Client: The target is an HRDC domain-containing protein from an unclassified Clostridium: MIKNNPKSKEELLNIKGIGKVKVDKYGDEILEAISRNDPKEKLHLALKEYRYNKSKAEEIQAYMVFTNDVLNQIVEKCPKNQDELIIIKGLGKVKIDKYGNDILEIVKRYNEI

The starting design is a 67-residue minibinder: SVKLTEDDREDLEDAKKDLKAMIKNGMSASEALREIMSAIADNMSNPEKARLFEEELEEFIEEIMSS

This is the structural model for those sequences.
Amino acid sequence: MIKNNPKSKEELLNIKGIGKVKVDKYGDEILEAISRNDPKEKLHLALKEYRYNKSKAEEIQAYMVFTNDVLNQIVEKCPKNQDELIIIKGLGKVKIDKYGNDILEIVKRYNEI
Amino acid sequence: SVKLTEDDREDLEDAKKDLKAMIKNGMSASEALREIMSAIADNMSNPEKARLFEEELEEFIEEIMSS
């Protein structure tokens, strides 16, 4: 059972038990609480922070470490090992050798375990 | 059709800054574009997104060079 967390008031209305009155009154607070506790949002932020730190250490821009496209694929696929990591398009052998173990450790921290 | 997302446009804006700096430091526009696209093209899930990135950067070069 995998659910996408709602990210807007329109999506909140799709949740059983939440009506327009509750969304109008509490919608922003509900969305903030969901985002704060969403494991995928936490993973996304952790990978962004990791990329930023690497970009500073290597003196390159964040997109040169890996693009947002690659970052989003990592969050979507949650690779558990090297075999799953090499499936991510745009993350080649050089980047897997440099960043792969760190990426897998970060994913493990926020995924089920 | 394929469109650049808001996240892709964030990367694009950073690439525009690099491109402008490369040209300002004396690199030709074609060489600067090639260098950035070499780094980005291998790091995109969809070759159509890479093509859209290149088109946006080419338009940006035309804006810089025609000002």
């Amino acid at each position: 059972m995998i659910k996408n967390n709602p990210k807007s008031k329109e999506e909140l209305l799709n949740i059983k038990g939440i009506g327009k009155v509750k969304v109008d009154k509490y919608g922003d607070e509900i969305l903030e609480a969901i985002s704060r506790n969403d494991p995928k949002e936490k993973l996304h932020l952790a990978l962004k922070e990791y990329r930023y730190n690497k970009s500073k250490a290597e003196e390159i821009q964040a997109y040169m470490v890996f693009t947002n496209d690659v970052l989003n694929q990592i969050v979507e696929k949650c690779p558990k090992n090297q075999d799953e990591l090499i499936i991510i398009k745009g993350l080649g052998k050089v980047k897997i050798d440099k960043y792969g173990n760190d990426i897998l450790e970060i994913v493990k921290r926020y995924n089920e375990i | 059709s394929v469109k650049l997302t808001e996240d892709d446009r964030e990367d694009l804006e950073d690439a525009k800054k690099d491109l402008k700096a490369m040209i300002k430091n004396g690199m030709s526009a074609s060489e600067a574009l090639r260098e950035i696209m070499s780094a980005i093209a291998d790091n995109m899930s969809n070759p159509e997104k890479a093509r859209l990135f290149e088109e946006e950067l080419e338009e940006f070069i035309e804006e810089i060079m025609s000002s």

How does it sit?

Consultant: Every structure and outcome here is computed, with no experimental confirmation. On the binder's first helix, Asp7, Glu10 and Asp11 hydrogen-bond to target Asn68, while Asp11, Asp14, Ala15 and Asp18 lie against target Tyr63. The second helix meets target Tyr63, Met64 and Thr67. Further along, binder Ser45 and Lys49 engage target Asp69.

Client: The first trial changes binder Glu10 to Val and Asp11 to Tyr. Both hydrogen-bond to target Asn68, and Asp11 also touches target Tyr63 and Thr67. What happens to binding?

Consultant: Predicted binding deteriorates sharply, with no reliable pose. Losing both carboxylates probably dismantles the hydrogen bonding around target Asn68.

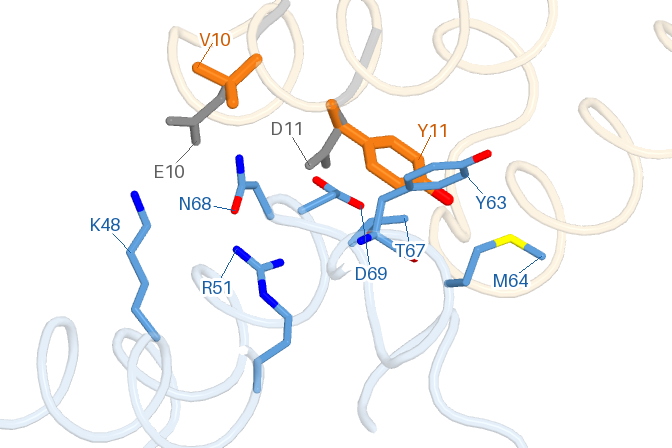
Glu10 to Val and Asp11 to Tyr near target Tyr63 and Asn68, overlaid on the earlier pose, with old side chains gray, new ones orange and target residues blue. In every panel, a dashed line is a polar contact in that particular model; the discussion ignores those that don't recur across predictions.

Client: Binder Asp8 sits near the like charge of target Asp69, and Asp14 rests on target Tyr63. How does Asp8 to Thr with Asp14 to Glu rank?

Consultant: Far below the starting design, with no dependable placement predicted. Any relief from repulsion is not enough. Position 14 may need a short side chain, though either substitution could be responsible.

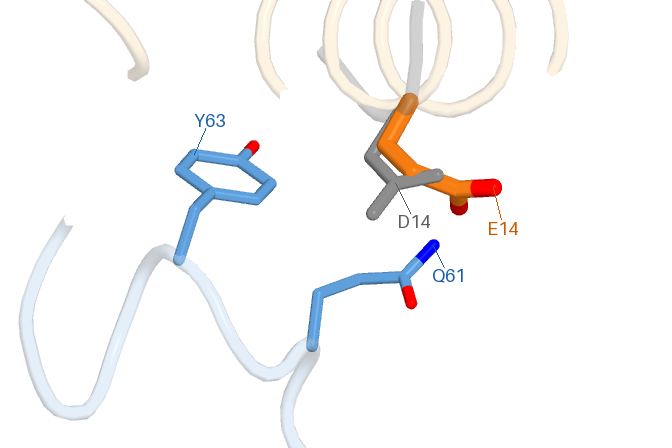
Asp14 to Glu near target Gln61 and Tyr63, overlaid on the earlier pose.

Client: What would you expect from Asp8 to Asn with Ala15 to Lys, where the alanine touches target Tyr63?

Consultant: Expect much weaker binding. The complex is left uncertain, plausibly because a long, charged lysine cannot fit where a methyl group meets the ring.

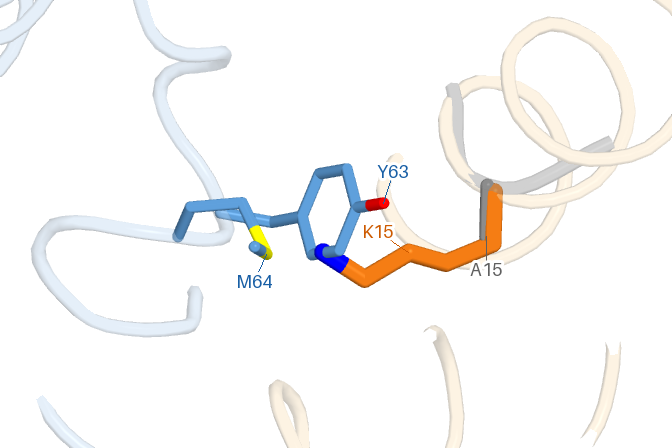
Ala15 to Lys near target Tyr63 and Met64, overlaid on the earlier pose.

Client: Binder Asp42 grazes target Gly90, and Ser45, in the loop, hydrogen-bonds to target Asp69. Does Asp42 to Gly with Ser45 to Ala enhance binding?

Consultant: No, predicted binding is about the same, so the starting design stays. Gly42 only brushes target Gly90 and Leu91. Ala45 keeps the backbone hydrogen bond to target Asp69, suggesting the serine hydroxyl is dispensable.

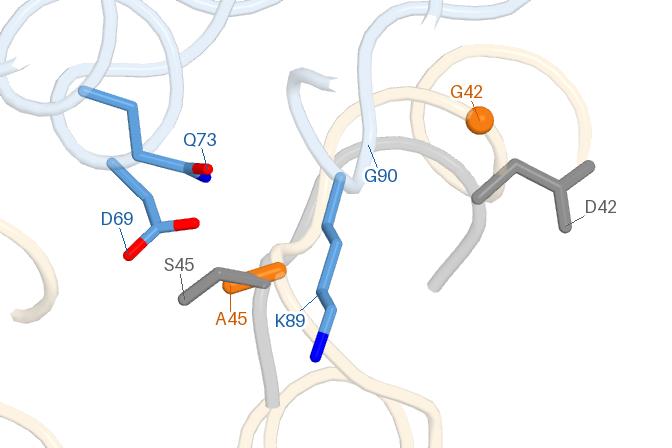
Ser45 to Ala and Asp42 to Gly, with target Asp69, Lys89 and Gly90.

Client: Glu13, on the first helix, has no steady target contact. What happens with Glu13 to Arg?

Consultant: Binding probably improves, and this becomes the current lead. Arg13 makes no lasting contact either, but binder Ile40 now meets target Thr67, and binder Asn43 meets target Gly90. The effect seems indirect, perhaps from easing repulsion along a very acidic helix.

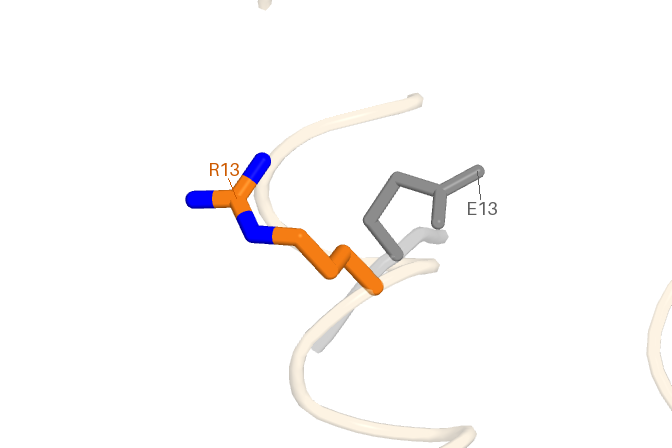
Glu13 to Arg, with no target residue close enough to draw.

Client: Binder Glu10 now pairs with target Lys48 as well as Asn68, and Ile40 lies against target Tyr63 and Thr67. Where does Glu10 to Ala with Ile40 to Met rank?

Consultant: Far below the current lead, without a credible predicted pose. Alanine cannot form the salt bridge, and flexible methionine may fit less snugly than isoleucine. Their effects cannot be separated.

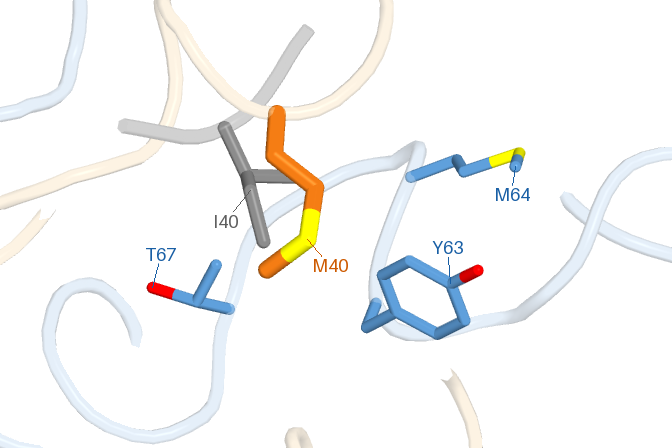
Ile40 to Met, with target Tyr63, Met64 and Thr67.

Client: What would you expect from Ala15 to Gln, beside target Tyr63, with Ser45 to Glu, at the hydrogen bonds to target Asp69?

Consultant: Much weaker binding is likely, and no convincing arrangement emerges. Glutamine may crowd the ring, while glutamate would bring one negative charge toward another.

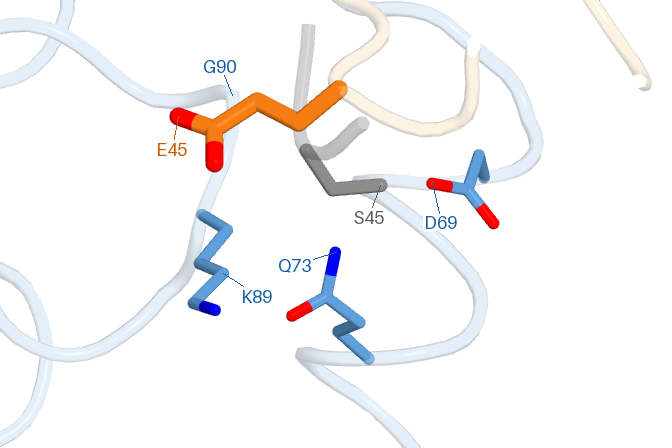
Ser45 to Glu, with target Asp69, Gln73 and Lys89.

Client: Does Glu10 to Lys with Ala15 to Ser enhance binding? The originals contact target Lys48 and Asn68, and target Tyr63, respectively.

Consultant: No, predicted binding falls steeply and the docking becomes unreliable. Lysine would face target Lys48 with a like charge, which might suffice, so this says little about serine alone.

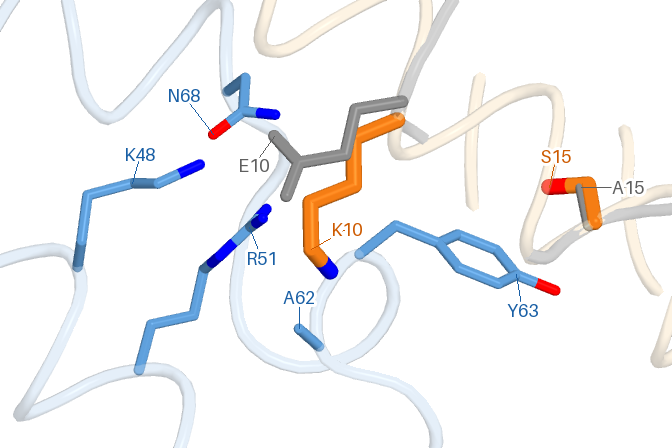
Glu10 to Lys and Ala15 to Ser near target Lys48 and Tyr63, overlaid on the earlier pose.

Client: Binder Asp18 hydrogen-bonds to target Gln61 and Tyr63, while loop residue Met44 skims target Asp69 and Gly90. What happens with Asp18 to Ile and Met44 to Ser?

Consultant: Binding probably deteriorates badly, and no pose is trustworthy. Isoleucine's side chain cannot hydrogen-bond, and serine removes nonpolar bulk from the loop. Either could matter.

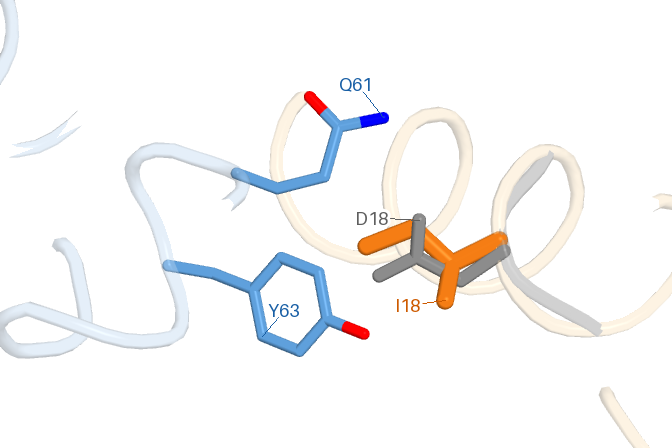
Asp18 to Ile near target Gln61 and Tyr63, overlaid on the earlier pose.

Client: How does Glu10 to Gly with Asp18 to Asn rank, given their links to target Lys48 and Asn68, and to target Gln61 and Tyr63?

Consultant: Far below the current lead in the predictions, with its position unresolved. Asparagine can still hydrogen-bond, so I suspect glycine, which forfeits the salt bridge and tends to loosen helices.

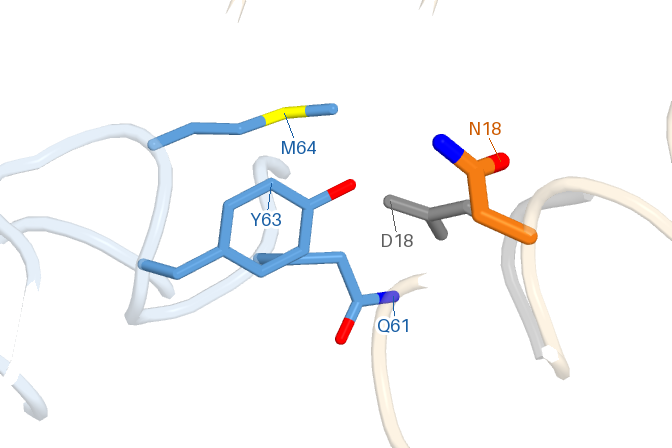
Asp18 to Asn, with target Gln61, Tyr63 and Met64.

Client: Binder Asp11 now has a salt bridge to target Arg51 alongside its bonds to target Asn68, and Ala15 still meets target Tyr63. What would you expect from Asp11 to Glu with Ala15 to Leu?

Consultant: Expect far weaker binding and no settled pose. Charge is preserved, but both side chains grow, which suggests this patch has little spare room.

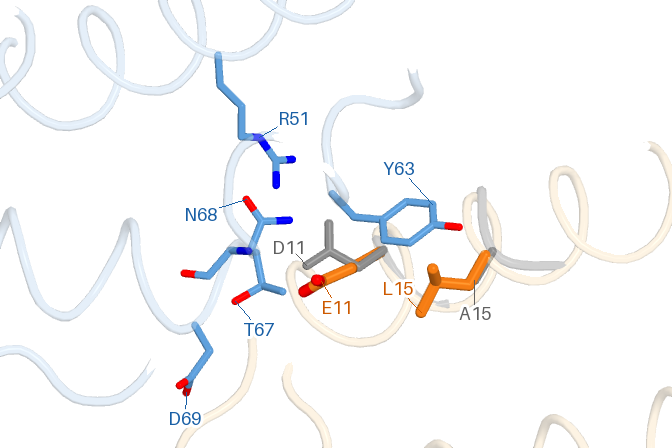
Asp11 to Glu and Ala15 to Leu near target Arg51, Tyr63 and Asn68, overlaid on the earlier pose.

Client: Does Glu10 to Asp, at the salt bridge with target Lys48, enhance binding together with Ala15 to Lys, against target Tyr63?

Consultant: No, modelled binding drops greatly, leaving the placement in doubt. Aspartate may be too short to reach its partners, but Lys15 also appeared in an earlier steep loss.

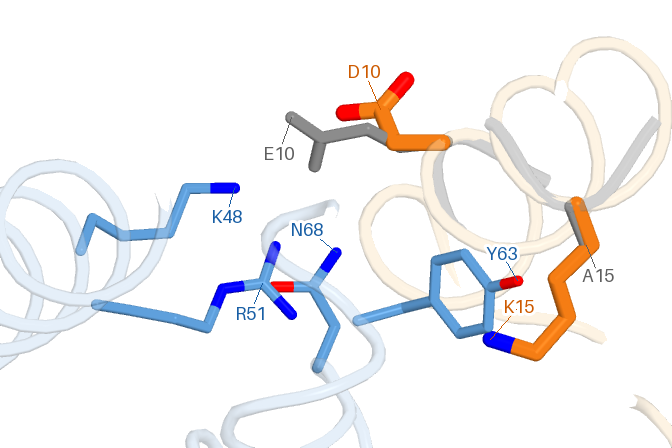
Glu10 to Asp and Ala15 to Lys near target Lys48 and Tyr63, overlaid on the earlier pose.

Client: What happens with Ala15 to Trp alone, at that same contact with target Tyr63?

Consultant: Binding probably deteriorates severely, with no well-defined complex. Here position 15 alone is responsible. The likely reason is that the helix lies too close to the tyrosine to admit a large ring.

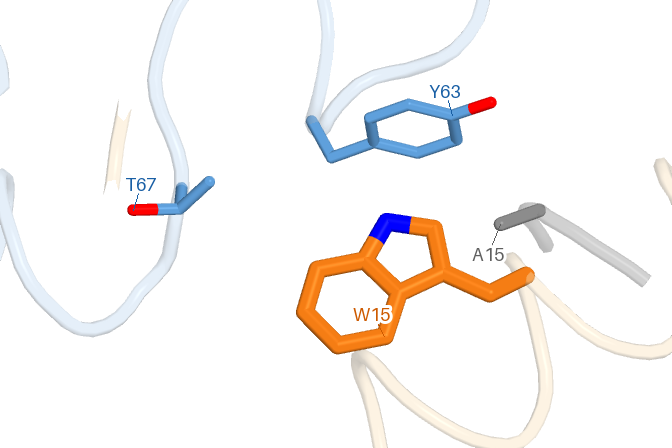
Ala15 to Trp, with target Tyr63 and Thr67.

Client: Ile36, on the second helix, just reaches target Tyr63, and Glu58, on the third, has no steady target contact. How does Ile36 to Val with Glu58 to Arg rank?

Consultant: Above the current lead in predicted binding, so both carry forward. Val36 settles against target Tyr63, while Arg58 stays out of contact. Binder Ile40 and Asn43 lose their added contacts with target Thr67 and Gly90. The smaller valine may seat the ring better, though the charge reversal could also contribute.

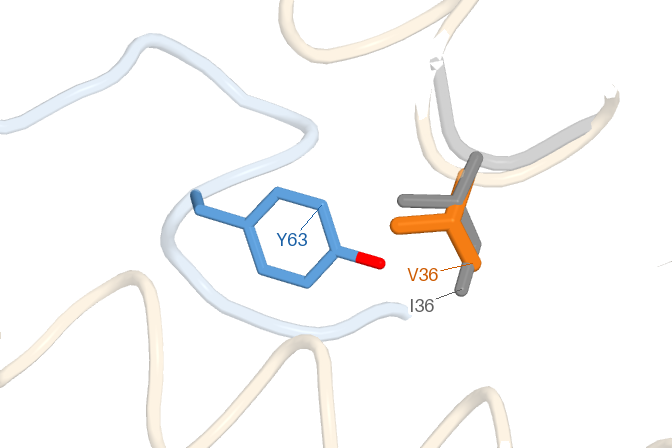
Ile36 to Val, with target Tyr63.

Client: Binder Asp18 bonds to target Gln61 and Tyr63, and Ser45 bonds to target Asp69 and touches target Lys89. What would you expect from Asp18 to His with Ser45 to Gly?

Consultant: Expect stronger binding, probably, making this the current lead. His18 rests on target Gln61 and hydrogen-bonds to target Tyr63, while binder Asp14 gains a hydrogen bond to target Gln61. Gly45 keeps the backbone bond to target Asp69. Histidine offers both a flat surface and polar atoms, and glycine may relax the loop, but neither earns sole credit.

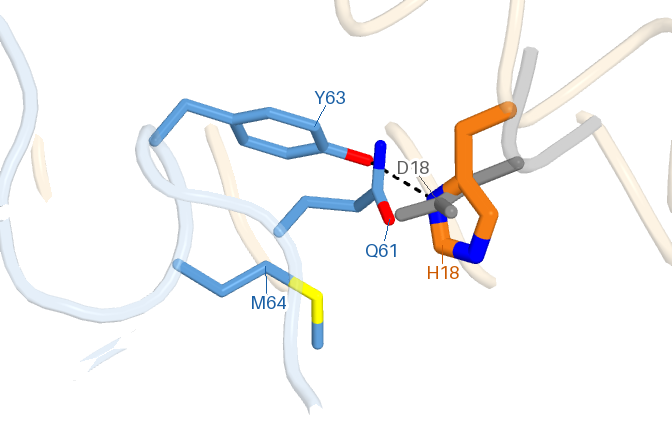
Asp18 to His, with target Gln61, Tyr63 and Met64.

Client: Binder Met44 now leans on target Asp69. Does Met44 to Gln enhance binding?

Consultant: No, it is predicted to reduce binding. Gln44 keeps that contact, but binder Asp7 loses a hydrogen bond to target His44. Methionine's nonpolar chain may steady the loop, though the local contacts do not explain the loss.

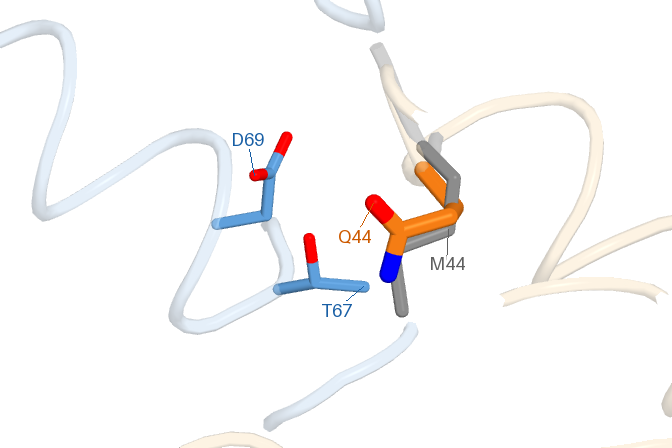
Met44 to Gln, with target Thr67 and Asp69.

Client: Binder His18 contacts target Gln61 and Tyr63, and Ile40 touches that tyrosine too. What happens with His18 to Asp and Ile40 to Leu?

Consultant: Predicted binding deteriorates greatly. Asp18 regains its old hydrogen bonds and Leu40 still meets target Tyr63, but binder Asp14 loses its bond to target Gln61. Earlier leads accommodate Asp18, so leucine's different branching is a suspect, though the reversal may cost something too.

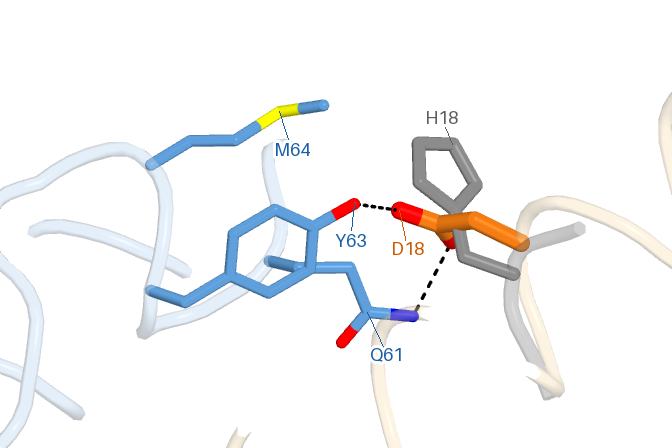
His18 to Asp, with target Gln61, Tyr63 and Met64.

Client: Binder Asp14 bonds to target Gln61 and lies on target Tyr63, while Asp42 grazes target Gly90. How does Asp14 to Tyr with Asp42 to Glu rank?

Consultant: Far below the current lead in predicted binding. Tyr14 hardly reaches either partner, and Glu42 remains peripheral. Binder Asp7 loses its bond to target His44, and binder Asp11 its contact with target Tyr63. The bulky tyrosine probably disturbs how the first helix sits.

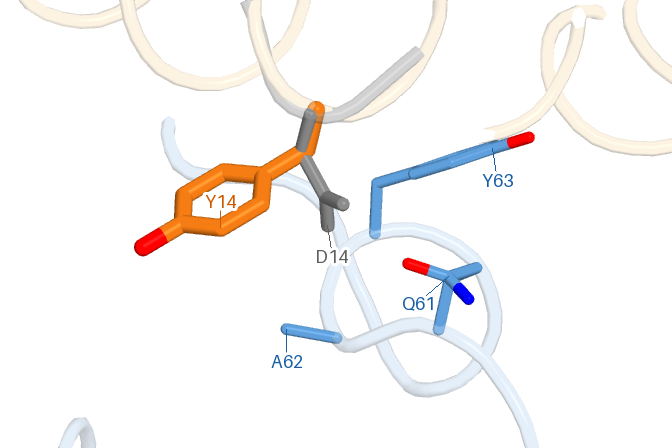
Asp14 to Tyr, with target Gln61, Ala62 and Tyr63.

Client: Which design is best overall?

Consultant: The one carrying Glu13 to Arg, Asp18 to His, Ile36 to Val, Ser45 to Gly and Glu58 to Arg. Its interface is confidently modelled, and its predicted binding is far better than at the start. Its sequence is: SVKLTEDDREDLRDAKKHLKAMIKNGMSASEALREVMSAIADNMGNPEKARLFEEELREFIEEIMSS

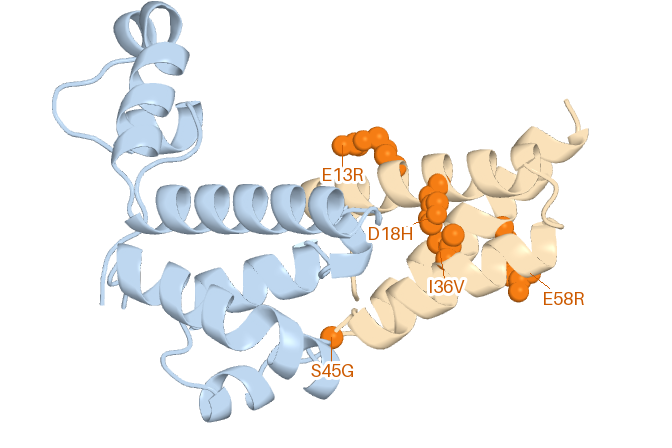
The whole final complex, with the target pale blue, the binder pale orange and side chains that differ from the start as orange spheres.

Client: What does this target want from a binder?

Consultant: The predictions favor an acidic edge on the first helix: binder Asp7, Glu10 and Asp11 around target Asn68, also reaching target His44, Lys48 and Arg51, respectively. Around target Tyr63 they favor a close fit, with short, polar Asp14, tiny Ala15, hydrogen-bonding His18 and branched, nonpolar Val36 and Ile40. Binder Ala39 rests on target Met64, and Asn43 makes a backbone bond with target Thr67. At target Asp69, they favor binder Met44, a small residue at 45 and positive Lys49. Away from the interface, arginine is favored at 13 and possibly 58.

The predictions argue against bulk at 14 or 15, glutamine at 44, and replacing Glu10, Asp11 or Ile40. Most of those warnings come from paired substitutions, so the firmest concern tryptophan at 15 and glutamine at 44.